# Mutating a minibinder against a Porphyromonas HTH LytTR-type domain-containing protein

The target was an HTH LytTR-type domain-containing protein from Porphyromonas, possibly a single domain of it.

Target sequence: MVVYKKSCHKEYMIVDFYDQICCLLGDSHRVYIIYNDFTVRSLPLSIEIAQEITRKFYFERINYYTIINTRYFQRVKSCRMLELKNGMKFKVSRRKWHLFKE

Starting minibinder: QEEEEEEEEEDEYEYATSYIQQNLLIYGSDQNFDLKEYIKSSKNDDEIFKKLKKMVKKILKENPRFKAMVKGLSDEEIDEAIYKFIRQYKKNLQ

Structure prediction before any mutation:
Amino acid sequence: MVVYKKSCHKEYMIVDFYDQICCLLGDSHRVYIIYNDFTVRSLPLSIEIAQEITRKFYFERINYYTIINTRYFQRVKSCRMLELKNGMKFKVSRRKWHLFKE
Amino acid sequence: QEEEEEEEEEDEYEYATSYIQQNLLIYGSDQNFDLKEYIKSSKNDDEIFKKLKKMVKKILKENPRFKAMVKGLSDEEIDEAIYKFIRQYKKNLQ
């Protein structure tokens, strides 16, 4: 583990609070952690790294920009739409859609 | 077939509305601006709406993906999405 100033401990914002996170939104440079109370935190790490960190907590990457916490999954809708319990809606990529239909 | 098209149109509308709200959350956290404290301290939803509408206009100007994703919404539908966000956010503060 490489220790840097403040940023060395930012991974805990995901690991220690995973059950309060409904989704992570981002790209190759930054992710935004959306908590179930609509609090937002951001981390300067790629969505690919966030995917790896959250894999063991039953999060699922559903498209290029989006990781959801499957504990907050509500339903799927037409047009490859996925809805979370807090009402947030996302498109699911064609490649990942099979995980949610039926 | 007409029922299926109406359902798809409603789902697309709901998605675009949610996408606006997601970006309001993100931009509310990144602009050296405390969205939570702003909404808590403001007693007038119309003032909150004006602030958030300016934010949406800024996002439309700066973010081509956002612009593309909401292009099917009228100005009135965008305004409604902002008001829904305010109500939902206030509910979550309690």

All structures and binding effects here were predicted by computation, and none was measured in an experiment.

## Arginine 65 to phenylalanine

Changing arginine 65 to phenylalanine rendered the binder less potent in predicted binding than the starting design, which remained the running best. Arg65, in the binder's fourth helix, had rested against target Tyr65, whereas the phenylalanine hardly reached it. Farther away, binder Glu14 lost its salt bridge to target Lys77. Two aromatic rings can pair well, but only if the backbone brings them together, and arginine's flexible reach may have suited this gap better.

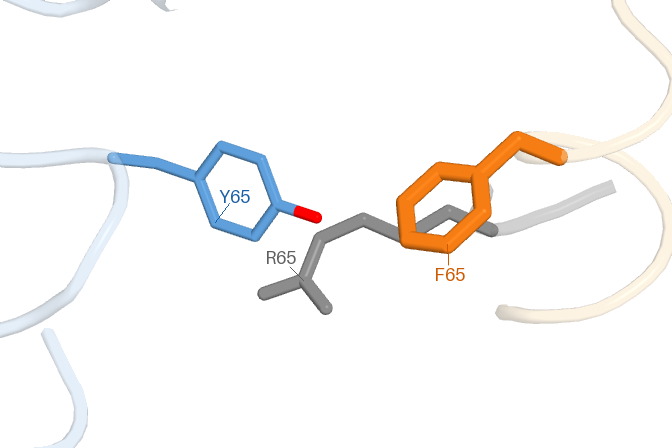
Arginine 65 to phenylalanine beside target Tyr65, with the old side chain in gray, the new one in orange and the target in blue. These views use one predicted model apiece and draw its polar contacts as dashes; a bond that most other predictions lack is treated as absent in the text.

## Glutamate 7 to tyrosine

One would have expected the glutamate 7 to tyrosine mutant to bind about as tightly as the running best, and it was not kept. Glu7, early in the binder's first helix, only grazed target Ser78, and the tyrosine was similarly marginal against target Cys79. The position probably lay too near the rim for a ring to bury much surface.

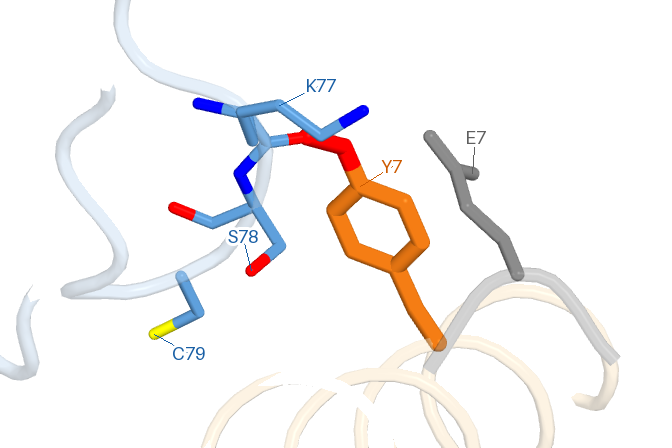
Glutamate 7 to tyrosine, with target Lys77, Ser78 and Cys79.

## Asparagine 23 to arginine

The asparagine 23 to arginine mutant showed better predicted binding and became the running best. Asn23, in the binder's first helix, had no lasting contact with the target, while the arginine formed a salt bridge with target Asp27. Nearby, binder Leu25 gained contact with target Val40, and binder Ser29 with target Tyr32. A long, positive side chain apparently recruited an acid that asparagine could not use. The improvement came even though binder Asp30 now sat close to that same negative charge.

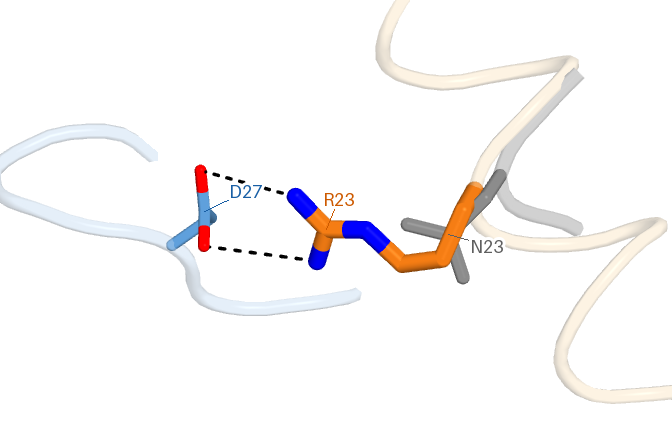
Asparagine 23 to arginine, with target Asp27.

## Glutamate 7 to tyrosine, alongside Arg23

With Arg23 carried forward, the predicted effect of glutamate 7 to tyrosine on binding was neutral, so the running best stood. This time the ring did settle against target Cys79, replacing the glutamate's faint contact with target Ser78. However, binder Glu8 lost its own contact with Cys79, so one peripheral interaction may simply have replaced another.

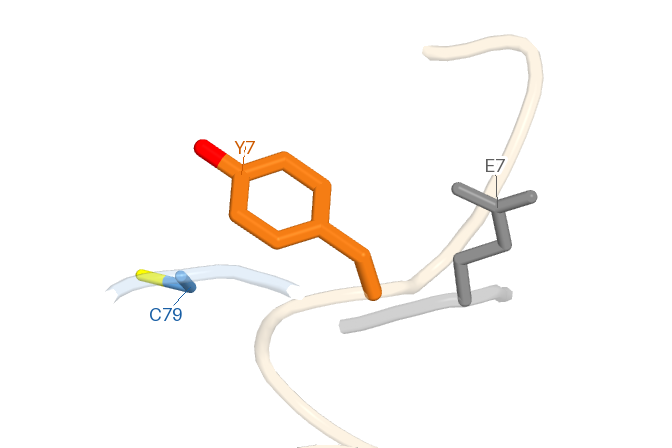
Glutamate 7 to tyrosine, with target Cys79.

## Glutamate 8 to methionine

When glutamate 8 to methionine was introduced, modelled binding held steady, and the mutation was left behind. Binder Glu8, in the first helix, had leaned on target Cys79, but methionine found no consistent partner. Binder Tyr15 also slipped away from target Phe90. The extra hydrophobicity seemingly went unused, and the Cys79 contact appeared to be worth little.

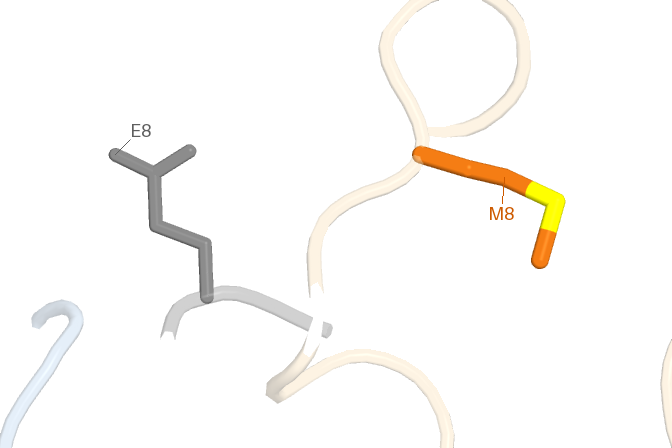
Glutamate 8 to methionine, with the old binder laid onto the new pose and no target residue near enough to draw.

## Arginine 65 to aspartate

In the predictions, the arginine 65 to aspartate mutant looked like neither a better nor a worse binder than the running best, so arginine stayed. The short acid gave up both packing and a hydrogen bond with target Tyr65, while binder Asp11 gained a salt bridge to target Lys77. Either that compensated or the Tyr65 contact mattered little. Lost contact with Tyr65 was therefore an incomplete explanation for the earlier phenylalanine result.

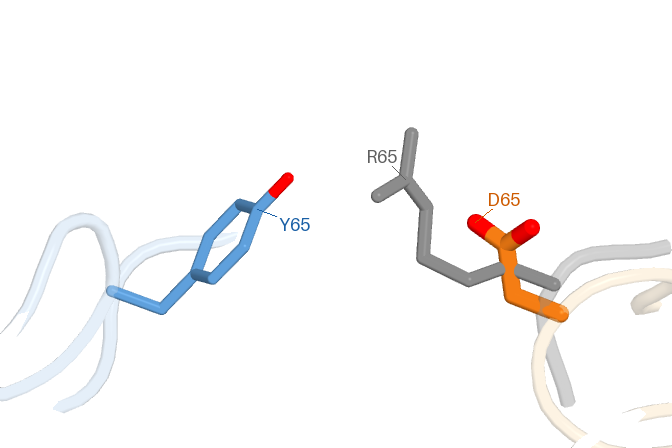
Arginine 65 to aspartate, with target Tyr65.

## Tyrosine 15 to tryptophan

Changing tyrosine 15 to tryptophan left the binder neither more nor less potent in predicted binding, and it was not adopted. Binder Tyr15, in the first helix, lay against target Met81, Phe90 and Lys91. Tryptophan kept those neighbors and added target Arg80, but binder Asp11 lost its hydrogen bond to target Ser78. More aromatic surface did not seem to be what this patch needed.

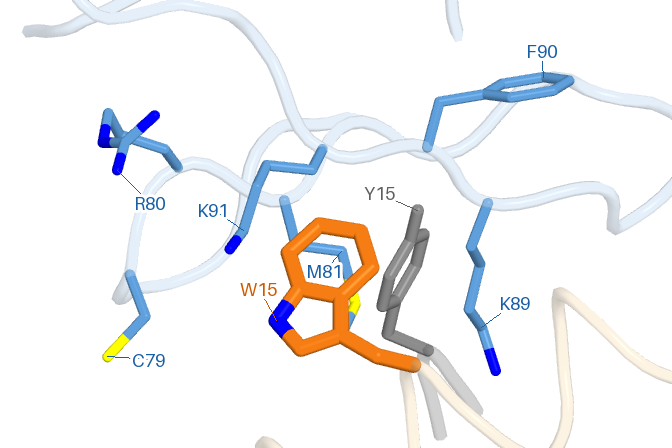
Tyrosine 15 to tryptophan, with target residues including Arg80, Met81, Phe90 and Lys91.

## Phenylalanine 85 to lysine

The phenylalanine 85 to lysine mutant was expected to bind about as tightly as the running best, which stayed in place. Phe85, in the binder's fifth helix, had pressed against target Phe38, which lysine only brushed. Binder Asn92 also let go of target Asn86, while binder Asp11 paired with target Lys77. The ring was apparently dispensable, perhaps because other binder residues still covered Phe38.

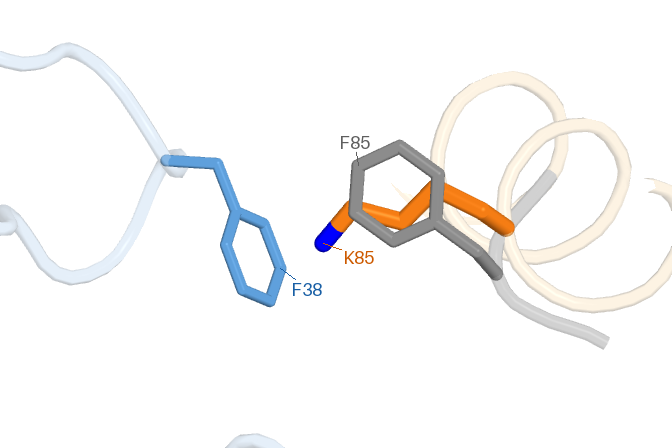
Phenylalanine 85 to lysine, with target Phe38.

## Glutamine 22 to aspartate

The glutamine 22 to aspartate mutant showed far poorer predicted binding and was dropped. Gln22, in the binder's first helix, had nestled among target Leu25, Met88 and Phe90 and hydrogen-bonded to the backbone of target Lys89. Aspartate kept only the Leu25 and Phe90 contacts, and the binder shifted on the target, losing interactions earlier in the helix. Aspartate is shorter and has no amide to donate a hydrogen bond. Placing its charge among hydrophobic residues was probably costly too.

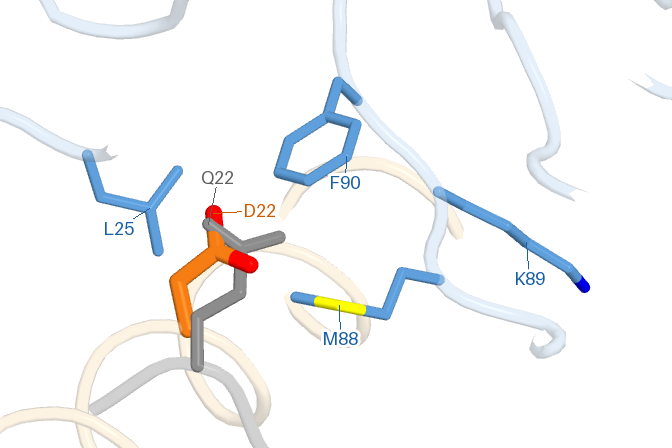
Glutamine 22 to aspartate, with target Leu25, Met88, Lys89 and Phe90.

## Aspartate 11 to tyrosine

The computed effect of aspartate 11 to tyrosine on binding was neutral, and aspartate was retained. In the binder's first helix, Asp11 had hydrogen-bonded to target Ser78 and touched target Met81. Tyrosine lay against target Cys79 instead, while binder Tyr15 gained hydrogen bonds to the backbone of target Arg80 and Met81. The rearrangement looked like a roughly even trade.

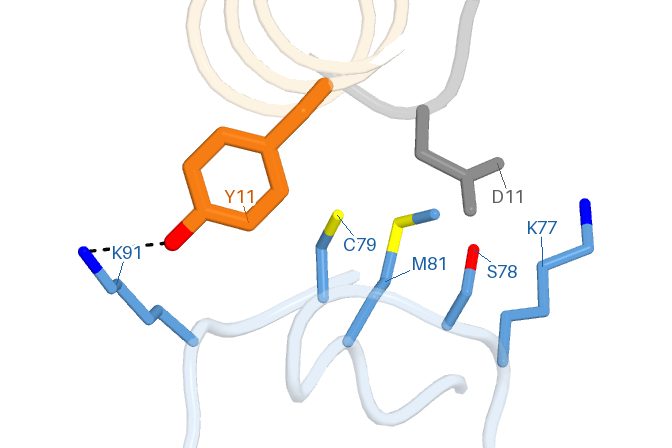
Aspartate 11 to tyrosine, with target Lys77, Ser78, Cys79, Met81 and Lys91.

## Glutamate 8 to lysine

Introducing glutamate 8 to lysine gave steady predicted binding, leaving the running best unchanged. Lysine touched target Cys79 as glutamate had. Binder Asp11 gained a salt bridge to target Lys77, and binder Asn92 lost its hydrogen bond to the backbone of target Asn86. With acidic, basic and hydrophobic residues faring alike, binder position 8 appeared to contribute little.

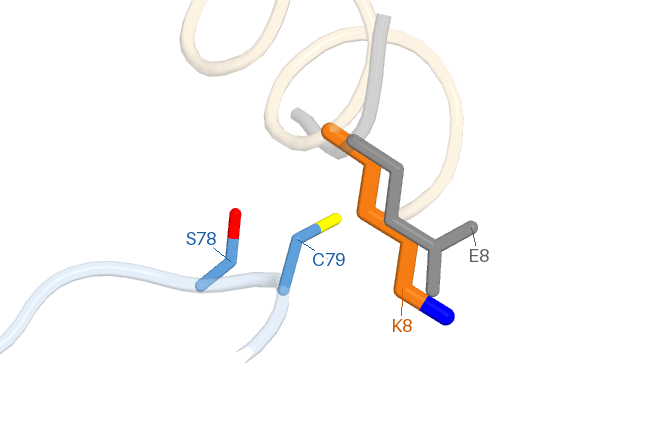
Glutamate 8 to lysine, with target Ser78 and Cys79.

## Asparagine 92 to glutamate

As modelled, the asparagine 92 to glutamate mutant looked no better or worse than the running best and was set aside. Asn92, in the binder's fifth helix, had touched target Asn86 and hydrogen-bonded to its backbone. Glutamate lay against target Phe38 instead, and binder Gln88 lost its hold on both target residues. New first-helix contacts, including binder Asp11 with target Lys77, may have offset those losses.

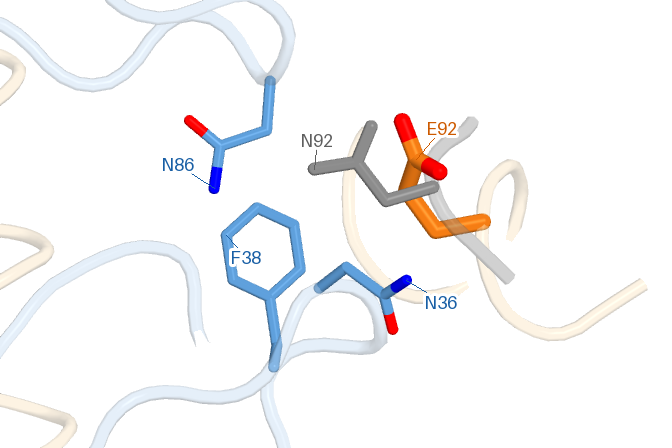
Asparagine 92 to glutamate, with target Asn36, Phe38 and Asn86.

## Isoleucine 26 to asparagine

Changing isoleucine 26 to asparagine rendered the binder far less potent in predicted binding, so it was discarded. Ile26, in the binder's first helix, had fitted against target Leu25 and Tyr32, and asparagine held only Tyr32. Binder Gln88 also parted from target Phe38 and Asn86. A polar amide was probably a poor cover for this hydrophobic patch, and new hydrogen bonds from binder Tyr15 to the target backbone did not rescue it.

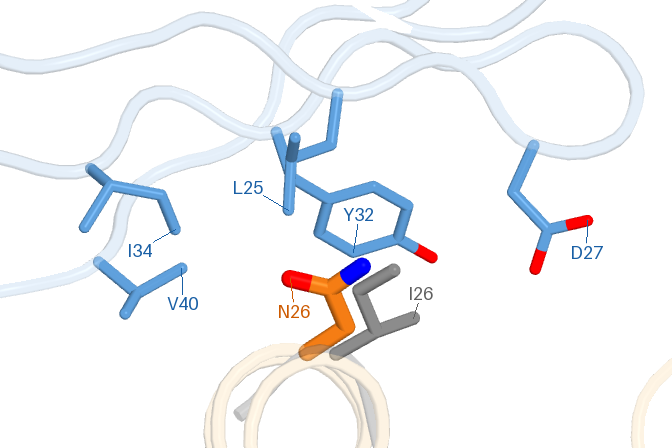
Isoleucine 26 to asparagine, with target Leu25, Asp27, Tyr32, Ile34 and Val40.

## Isoleucine 26 to phenylalanine

One would have expected the isoleucine 26 to phenylalanine mutant to bind more weakly than the running best, and isoleucine stayed. The ring still met target Leu25 and Tyr32, but binder Gln22 lost its hydrogen bond to the backbone of target Lys89, and binder Ser29 left Tyr32. The added bulk plausibly disturbed these neighbors. Together with the larger penalty for asparagine, this suggested that both hydrophobicity and shape mattered.

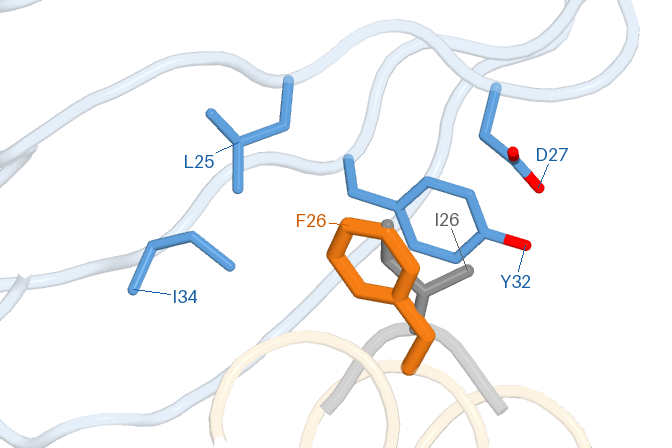
Isoleucine 26 to phenylalanine, with target Leu25, Asp27, Tyr32 and Ile34.

## Tyrosine 15 to glutamate

The tyrosine 15 to glutamate mutant showed better computed binding and became the running best. Glutamate kept contact with target Met81 and Lys91 but gave up target Phe90, while binder Leu25 gained contact with target Met88. An acid may have suited the surroundings of target Lys89 and Lys91 better than either tyrosine or tryptophan. No salt bridge appeared, though, so the contacts did not fully explain the gain.

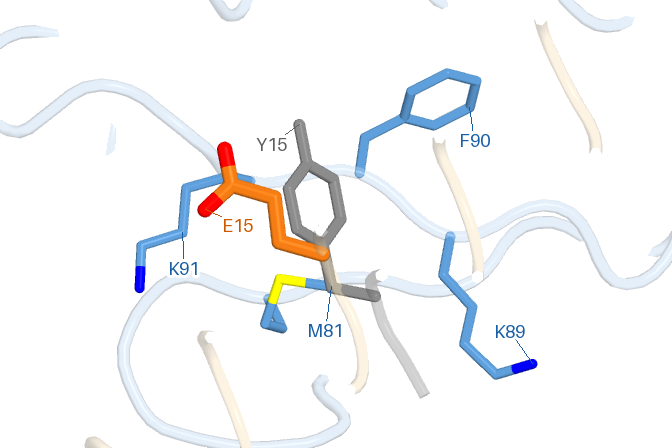
Tyrosine 15 to glutamate, with target Met81, Lys89, Phe90 and Lys91.

## Asparagine 92 to tryptophan

With Glu15 and Arg23 in the binder, the predicted effect of asparagine 92 to tryptophan was detrimental, and it was not kept. Binder Asn92 had hydrogen-bonded to the backbone of target Asn36 and Asn86 and touched target Asp37. Tryptophan retained the Asn86 bond but otherwise lay against target Phe38 and Met88. Binder Ser18 lost its bond to the backbone of target Lys89, and binder Ile26 separated from target Leu25. Accommodating the large ring may have loosened the first helix's grip.

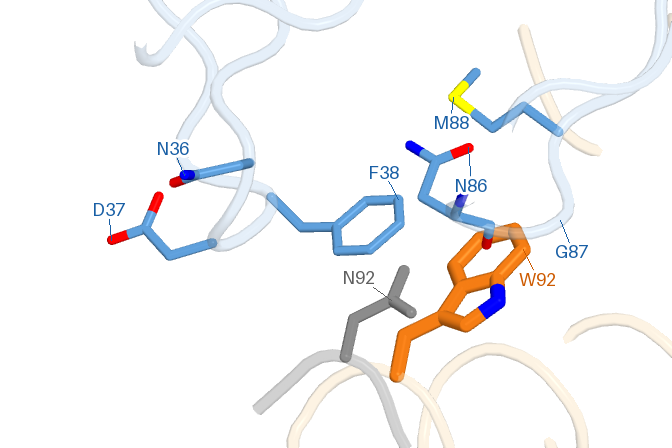
Asparagine 92 to tryptophan, with target Asn36, Asp37, Phe38, Asn86, Gly87 and Met88.

## Asparagine 23 to arginine with tyrosine 15 to glutamate

The overall best design carried these two mutations. It was predicted to bind better than the starting design, and its interface was modelled with confidence.

Final minibinder: QEEEEEEEEEDEYEEATSYIQQRLLIYGSDQNFDLKEYIKSSKNDDEIFKKLKKMVKKILKENPRFKAMVKGLSDEEIDEAIYKFIRQYKKNLQ

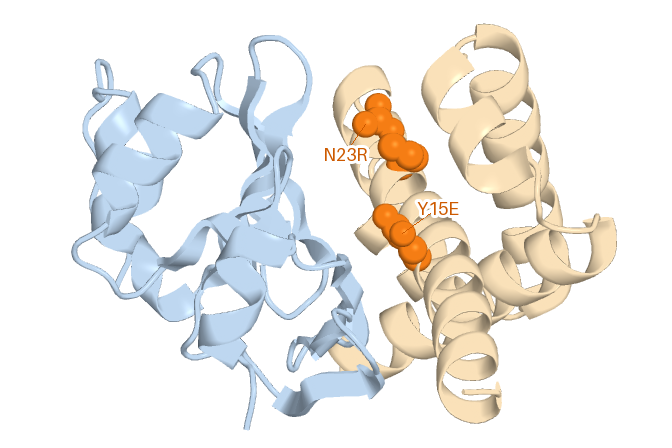
The whole final complex, with the target in pale blue, the binder in pale orange and the changed side chains, Glu15 and Arg23, as orange spheres.

## What this target wanted from a binder

The predictions favored a first helix laid across the target's strands and anchored by binder positions 22 and 26. Position 22 did best with neutral glutamine beside target Leu25 and Phe90. Its hydrogen bond to target Lys89 was absent from the final design, so fit and lack of charge may have mattered more than that bond. Position 26 favored a compact, branched hydrophobe against target Leu25 and Tyr32.

Around this core, the predictions favored complementary charge: arginine at binder position 23 for target Asp27 and, for less certain reasons, glutamate at 15 near target Lys91. Binder Leu25 and the fifth helix covered target Phe38, while the small amide of binder Asn92 reached the target's backbone.

The changes to avoid, by prediction, were above all a short acid at binder position 22 and a polar amide at 26, followed by phenylalanine at 26 or 65 and tryptophan at 92. Binder positions 7, 8, 11 and 85 tolerated the mutations tried without benefit, and no new or enlarged aromatic ring improved modelled binding.